Researcher: The target is a CHAT domain-containing protein: MVYVLEMSTDADIRQTQLDAAWGNAVTRYSWAQVSQGGLNIPAGSTIIVVAHGNDTEIGNAAPGTVDINESVFLATVHACMAANAAPARVYLSTCGTGLAIFTARVRLAATHNQVWHGVQLLGHHDAVAGPVPPSTALAWTQIF

The starting minibinder is: QENYTFQDILRLIRRLYELLARAKEPTPARKFDRFYERLPSLKDLRSLGRGLEELIEEVEADVEEEEREAAAAQ

This is the structural model for those sequences.
Amino acid sequence: MVYVLEMSTDADIRQTQLDAAWGNAVTRYSWAQVSQGGLNIPAGSTIIVVAHGNDTEIGNAAPGTVDINESVFLATVHACMAANAAPARVYLSTCGTGLAIFTARVRLAATHNQVWHGVQLLGHHDAVAGPVPPSTALAWTQIF
Amino acid sequence: QENYTFQDILRLIRRLYELLARAKEPTPARKFDRFYERLPSLKDLRSLGRGLEELIEEVEADVEEEEREAAAAQ
């Protein structure tokens, strides 16, 4: 089962499609639901996060509206999981700016907080337009 | 190193993670915690890369000394 977490309220993010290769077993949550947490996403799930992003934050394109740093990102995903559960894989997809430093900072934060041992985090170095690429796309770089 | 690529940063983070996983004493983890406090000030690939290399050098020395002492004790 694939779970899409919208970490932005922007219309273009809410309209982001997934490549058809992701299949039909997809549940999508809005930022309103994601930010509340308590979604009980089961351990070992695949998570796709969609948002705008830059080197230090993800969220909305306009500053001061939805701005999520690496620590908040981890806490937000964790709050969406079932108790004591971790995802198997997290794909961080942005439209526009590559996320090189942000994904590195997420890994450092995960190491610091001693979480996500064995979680694969994938991102892309270059900006990607269009649908979230399939899991096999070369655009994905495994961070850990 | 003056120019760090994204792949360079990933390589350094992987190395740091491997070293921290080997450590049995608290000193390497405390050094990482102090580095982590500086992380917001490391705003580009160069400063992040240089900071990681410095931390790795210190942590590697700690881990290798720890392993030498453990081997000598057997």
């Amino acid at each position: 089962m694939v779970y899409v977490l919208e970490m932005s309220t922007d219309a273009d993010i809410r309209q982001t499609q997934l490549d058809a290769a992701w299949g039909n077993a997809v549940t999508r949550y809005s930022w309103a639901q994601v930010s509340q947490g308590g979604l009980n996403i089961p351990a070992g799930s695949t998570i796709i996060v969609v948002a705008h992003g830059n080197d230090t934050e993800i969220g909305n394109a306009a500053p001061g509206t939805v701005d999520i740093n690496e620590s908040v990102f981890l806490a937000t995903v964790h709050a969406c999981m079932a108790a004591n559960a971790a995802p198997a894989r997290v794909y961080l997809s942005t439209c526009g700016t590559g996320l090189a430093i942000f994904t590195a900072r997420v890994r450092l934060a995960a190491t610091h907080n001693q979480v996500w041992h064995g979680v694969q985090l994938l991102g892309h170095h270059d900006a990607v337009a269009g649908p979230v690429p399939p899991s096999t796309a070369l655009a994905w770089t495994q961070i850990f | 190193q003056e120019n760090y690529t994204f792949q360079d940063i990933l390589r350094l983070i992987r190395r740091l993670y491997e070293l921290l996983a080997r450590a049995k004493e608290p000193t390497p983890a405390r050094k990482f915690d102090r580095f982590y406090e500086r992380l917001p000030s490391l705003k580009d690939l160069r400063s992040l890369g240089r900071g990681l290399e410095e931390l790795i050098e210190e942590v590697e020395a700690d881990v290798e000394e720890e392993e030498r002492e453990a081997a000598a004790a057997q």

Modeller: All structures and binding effects here are computed, not measured.

Researcher: Can you tell me whether I13W improves the binder's affinity for the target?

Modeller: No, predicted affinity drops. I13, on the binder's first helix, rests against target A104, R107 and L108. With tryptophan there, the binder cannot be placed reliably, so the ring is probably too large for that spot.

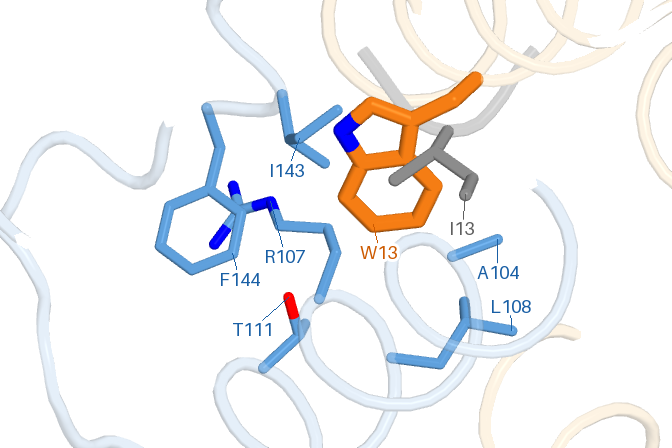
I13W is shown with the old side chain gray, the new one orange and target residues, including A104, R107 and L108, blue. Here and below, any dashes link polar atoms that lie close in one sampled model; a bond that most other predictions lack is treated as absent in the text.

Researcher: If we swap in A29W, does the binder hold on any differently?

Modeller: Yes, it is predicted to hold on better. A29, on the binder's second helix, has no consistent contact with the target, whereas tryptophan reaches target T111 and presumably buries more surface. This variant becomes the parent, the design that further mutations build on.

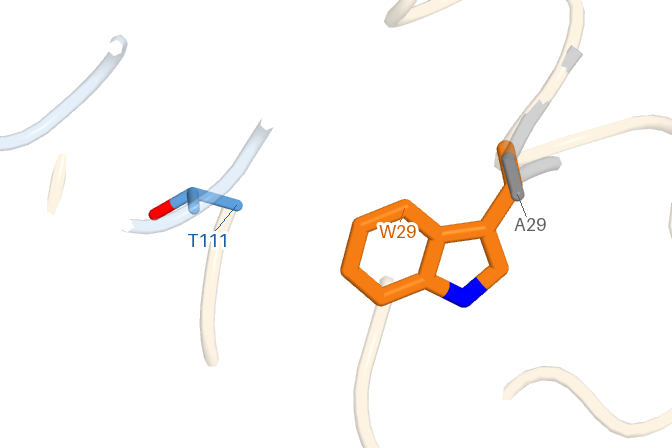
A29W is shown beside target T111.

Researcher: Does I9W make it bind better?

Modeller: No, it is predicted to bind far worse. I9, on the binder's first helix, only grazes target A104, and the variant has no dependable bound structure. A light contact need not mean there is room for something as big as tryptophan.

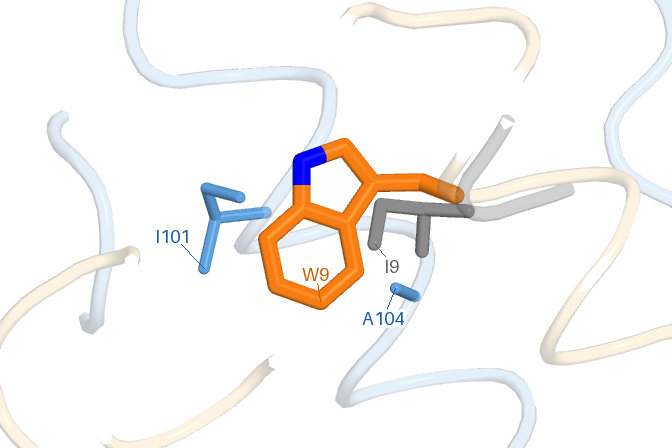
I9W is shown with target I101 and A104.

Researcher: Claim: the variant with F6V and L10I binds about as well as the parent. True or false?

Modeller: False; it binds worse in the prediction. On the binder's first helix, F6 lies against target A100, H125, T141 and I143, and L10 also meets that I143. The variant's placement is uncertain. Valine may be too small to replace the ring, but the two mutations' effects cannot be separated.

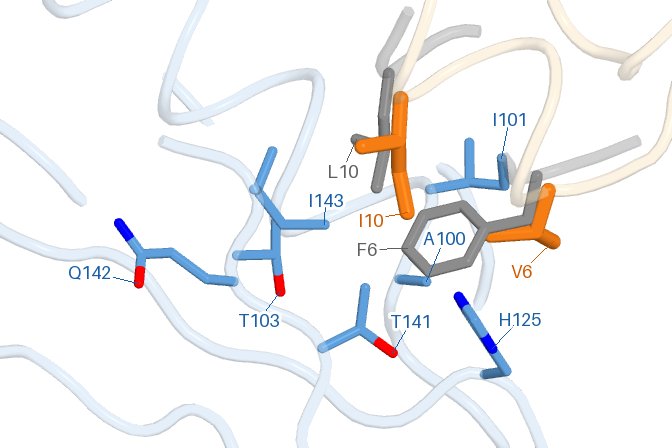
F6V and L10I are shown with target residues including A100, H125, T141 and I143.

Researcher: True or false: F6P with F32T would boost affinity.

Modeller: False; computed affinity falls sharply. Binder F32, on the second helix, covers target L108, T111 and H112, so this variant loses that ring as well as the one by target H125. No convincing complex emerges. Proline can also distort a helix, though this pair cannot apportion the blame.

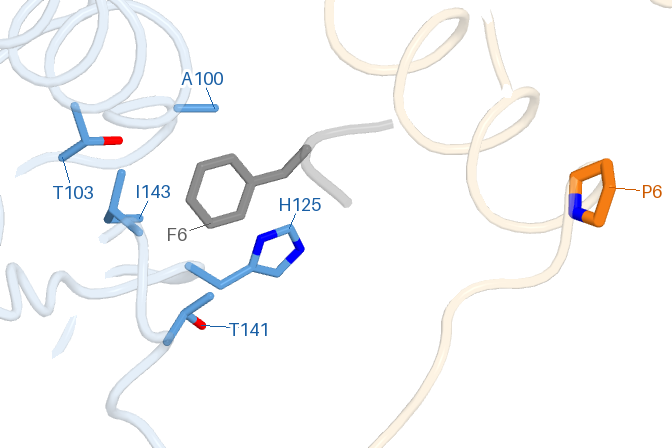
F6P is overlaid on the parent's pose near target A100, H125, T141 and I143.

Researcher: Can you tell me whether D44L improves affinity?

Modeller: No, modelled affinity drops. D44 sits in a binder loop and just brushes target I101, as does leucine, so the contacts don't explain the loss.

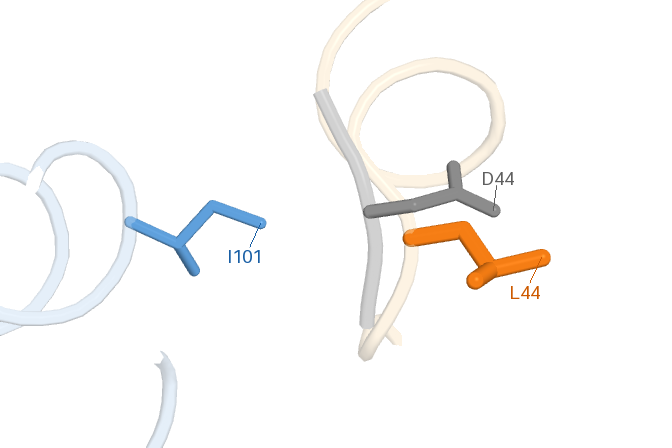
D44L is shown beside target I101.

Researcher: With R14G and I56V swapped in, does the hold change?

Modeller: Yes, the predicted hold is far better. Binder R14, on the first helix, has no stable target contact, while glycine there lightly touches target R107. Position 56, on the third helix, has no regular contact either way. Binder W29 shifts from target T111 to Q114, binder Y17 leaves target R107, and binder L42 loses a backbone hydrogen bond to target R105.

Removing a positive charge near target R107 may help, but the contacts offer no clear explanation and neither mutation is isolated. Both carry forward in the new parent.

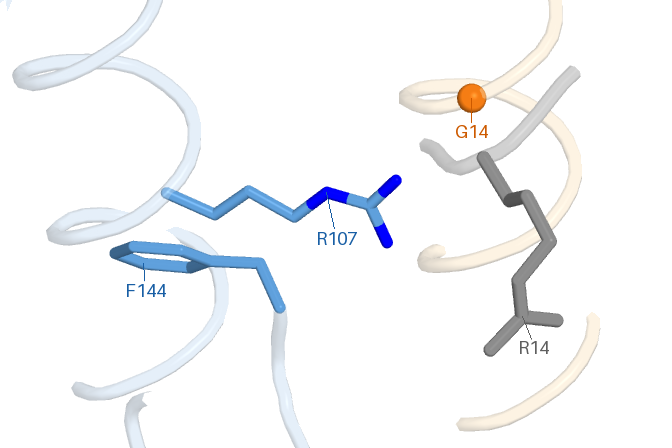
R14G is shown with target R107 and F144.

Researcher: Does L45A make it bind better?

Modeller: No, predicted binding stays about the same, and the parent keeps L45. Both leucine and alanine at this third-helix position meet target I101, so the longer chain seems dispensable. Binder Y17 and W29 settle on target T111, with W29 leaving target Q114, and binder L42 regains its bond to target R105.

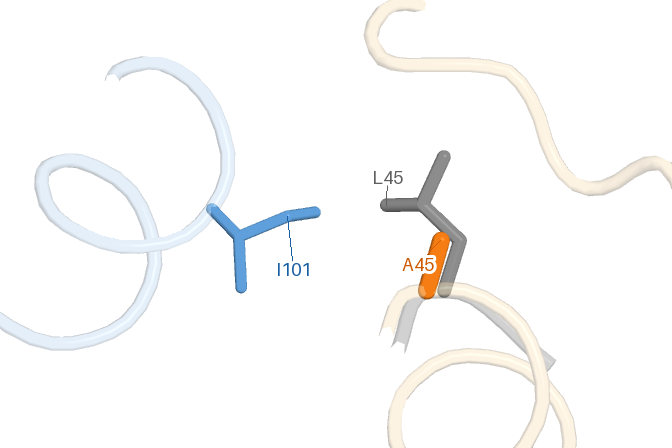
L45A is shown beside target I101.

Researcher: Claim: the F6M variant and the parent bind about equally. True or false?

Modeller: False; the variant is expected to bind far worse. Binder F6 spans target A100, H125 and I143. Methionine touches the target helix at A100, I101 and A104 but gives up the loop's H125 and the strand's I143. A broad, rigid ring probably bridges these surfaces better, and the return of binder L42's bond to target R105 does not compensate.

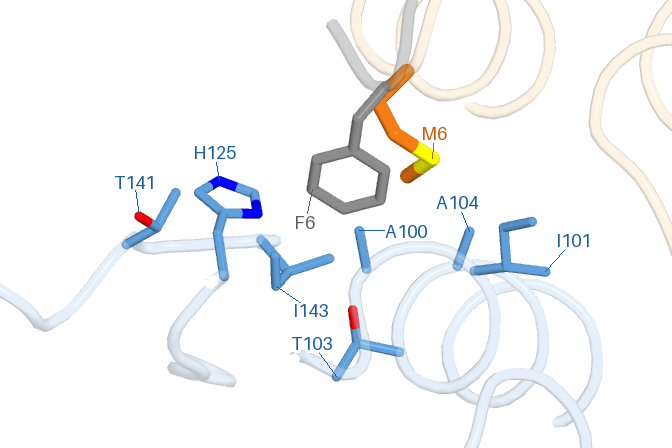
F6M is shown with target residues including A100, I101, A104, H125 and I143.

Researcher: True or false: L16K would boost affinity.

Modeller: False; predicted affinity goes down steeply. L16, on the binder's first helix, only skims target L108, and the lysine variant has no trustworthy placement. A charge may be costly beside that hydrophobic patch, or may upset the binder's own packing.

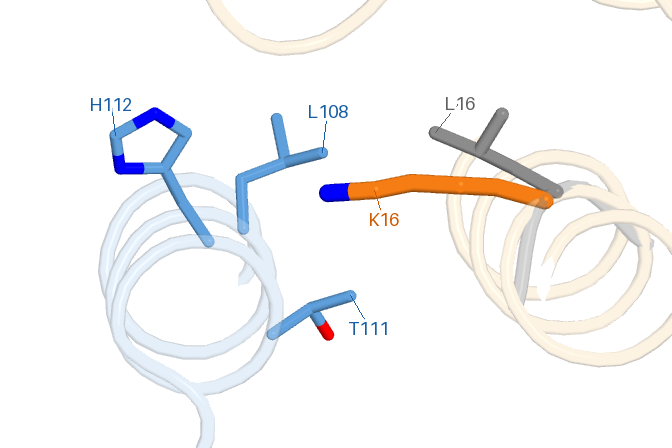
L16K is overlaid on the parent's pose near target L108, T111 and H112.

Researcher: Can you tell me whether D33F improves affinity?

Modeller: No, computed affinity drops a long way. D33, on the binder's second helix, hydrogen-bonds to target H112. Phenylalanine leans on that histidine but cannot make the bond. Although binder W29 picks up target T111, the polar interaction appears to be worth more than added packing.

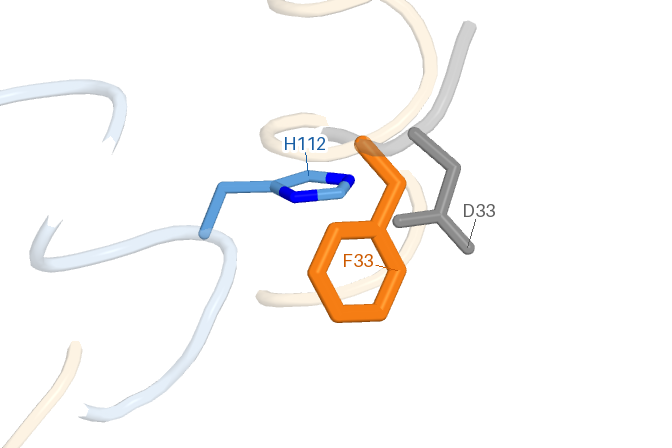
D33F is shown beside target H112.

Researcher: If we swap in I13W and F32T together, does it hold on differently?

Modeller: Yes, its predicted hold is much weaker. In the parent, binder I13 and F32 both press on target L108, from different helices. The variant has no well-defined binding position. I13W was unfavorable alone in the starting design, and removing the F32 ring may add to the damage.

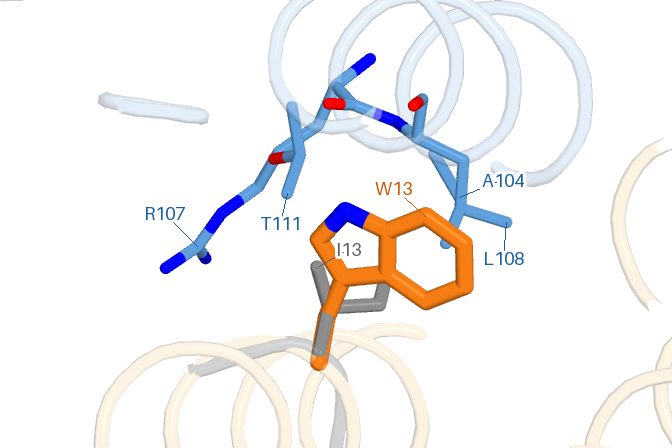
I13W is overlaid on the parent's pose near target A104, R107, L108 and T111.

Researcher: Does L45A with L48R make it bind better?

Modeller: No, modelled binding is far worse. On the binder's third helix, L45 meets target I101 and L48 lies at the fringe of target I101, A104 and L108. The variant's contacts cannot be assigned reliably. Since L45A alone changes little, L48R is the likely cause, perhaps because it brings a charge into nonpolar surroundings.

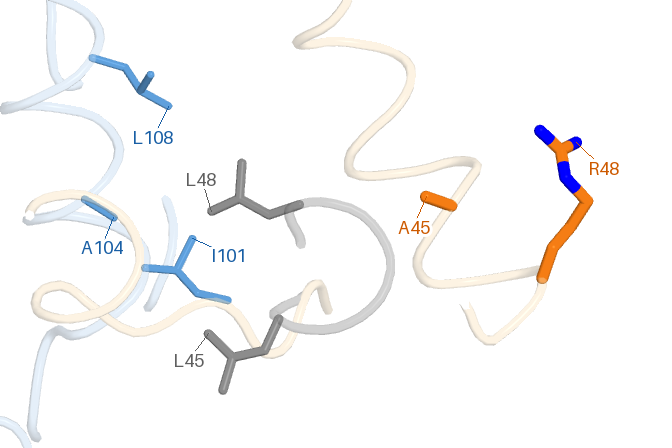
L48R and L45A are overlaid on the parent's pose near target I101, A104 and L108.

Researcher: Claim: the variant with F6Y and L45I binds about as well as the parent. True or false?

Modeller: True, they are predicted to bind about equally, so neither mutation is kept. Binder Y6 retains target A100 and H125 while trading I143 for I101, and binder I45 still meets target I101. Both swaps conserve side-chain character, which may be why the pair is tolerated.

Elsewhere, binder W29 moves from target Q114 to T111, D33 packs against target H112, L42 bonds to target R105, and F35 leaves target L108.

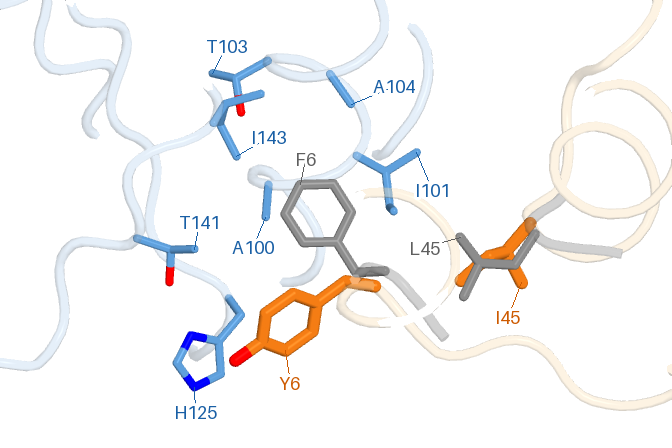
F6Y and L45I are shown with target residues including A100, I101, H125 and I143.

Researcher: True or false: Y36W would boost affinity.

Modeller: False; predicted affinity goes down. Y36, on the binder's second helix, rests on target A109 and H112. Tryptophan keeps both and adds target L108, so the contacts don't account for the drop. The larger ring may simply fit less comfortably.

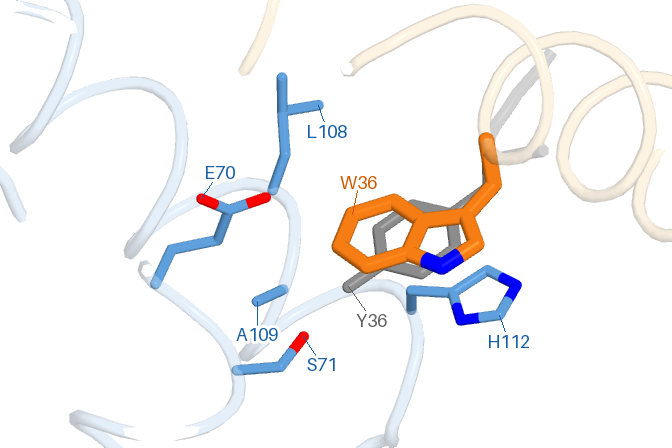
Y36W is shown with target E70, S71, L108, A109 and H112.

Researcher: Can you tell me whether F32T alone improves affinity?

Modeller: No, computed affinity drops greatly. Binder F32 lies across target L108, T111 and H112, and with threonine no credible bound arrangement appears. A short, polar side chain probably cannot cover that surface. This mutation could be enough to explain the losses in the earlier pairs containing it.

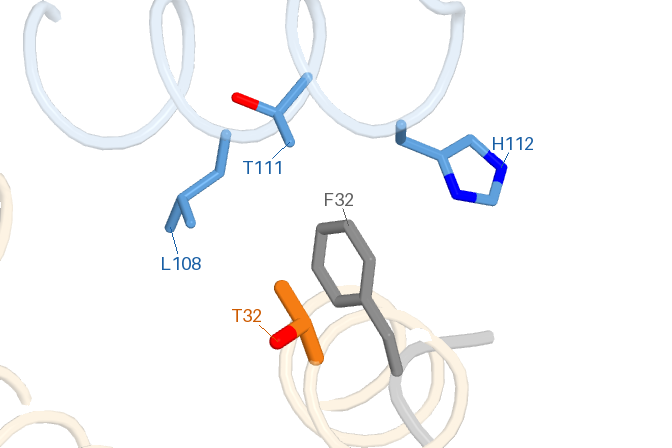
F32T is shown with target L108, T111 and H112.

Researcher: If we swap in Y17E, does the hold change?

Modeller: Yes, it is predicted to hold on far better. In the parent, Y17 on the first helix only brushes target T111 and H117. Glutamate forms a salt bridge with target R107, and both hydrogen-bonds to and packs against target T111. Binder P40 and L42 also gain backbone hydrogen bonds to target R105, while binder F35 leaves target L108. Pairing opposite charges probably drives the gain, and this variant becomes the parent.

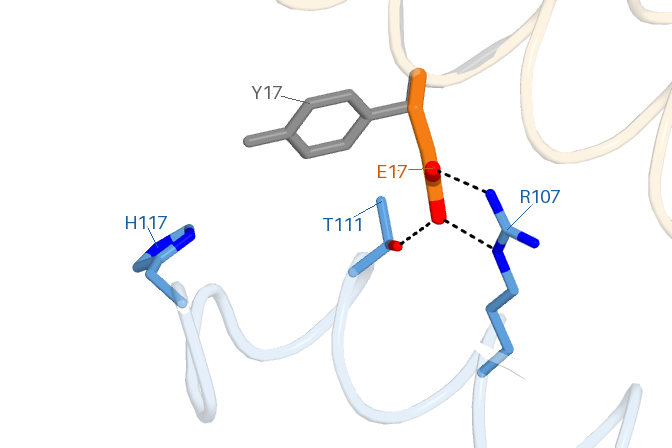
Y17E is shown with target R107, T111 and H117.

Researcher: Does I9L make it bind better?

Modeller: No, predicted binding stays about level, and the parent keeps I9. Leucine sits more firmly on target A104, which isoleucine only grazes. Binder F6 also reaches target T141, and binder L52 reaches target L108. A similar-sized side chain seems to fit where tryptophan does not, but the extra contacts bring no clear benefit.

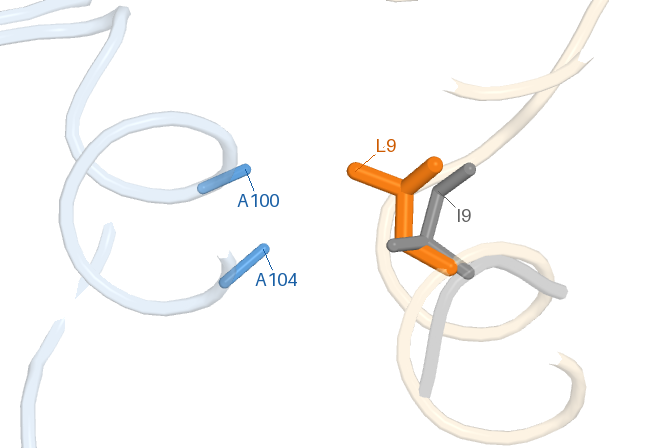
I9L is shown with target A100 and A104.

Researcher: Which design comes out best overall?

Modeller: The one carrying R14G, Y17E, A29W and I56V, which has a confidently modelled interface and is predicted to bind far better than the start: QENYTFQDILRLIGRLEELLARAKEPTPWRKFDRFYERLPSLKDLRSLGRGLEELVEEVEADVEEEEREAAAAQ

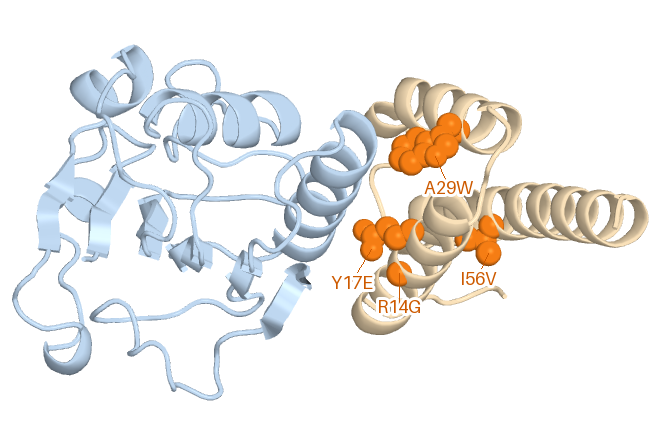
The whole final complex is shown with the target pale blue, the binder pale orange and side chains that differ from the start as orange spheres.

Researcher: What does this target want from a binder?

Modeller: The predictions favor hydrophobic packing along the target's helical stretch from A100 to H112, combined with well-placed polar partners. On the binder's first helix, that means an aromatic ring at 6, isoleucine at 13 and glutamate at 17 facing target R107 and T111. On the second, they favor tryptophan at 29, phenylalanine at 32, aspartate at 33 for target H112, and tyrosine at 36.

Binder L39, P40 and L42 make backbone hydrogen bonds to target R105, while position 45 meets target I101 and tolerates a smaller nonpolar residue. G14 and V56 are supported only as a pair.

The predictions disfavor tryptophan at binder positions 9, 13 and 36, losing the rings at 6 or 32, hydrophobic replacements for D33 or D44, and positive charge at 16 and probably 48.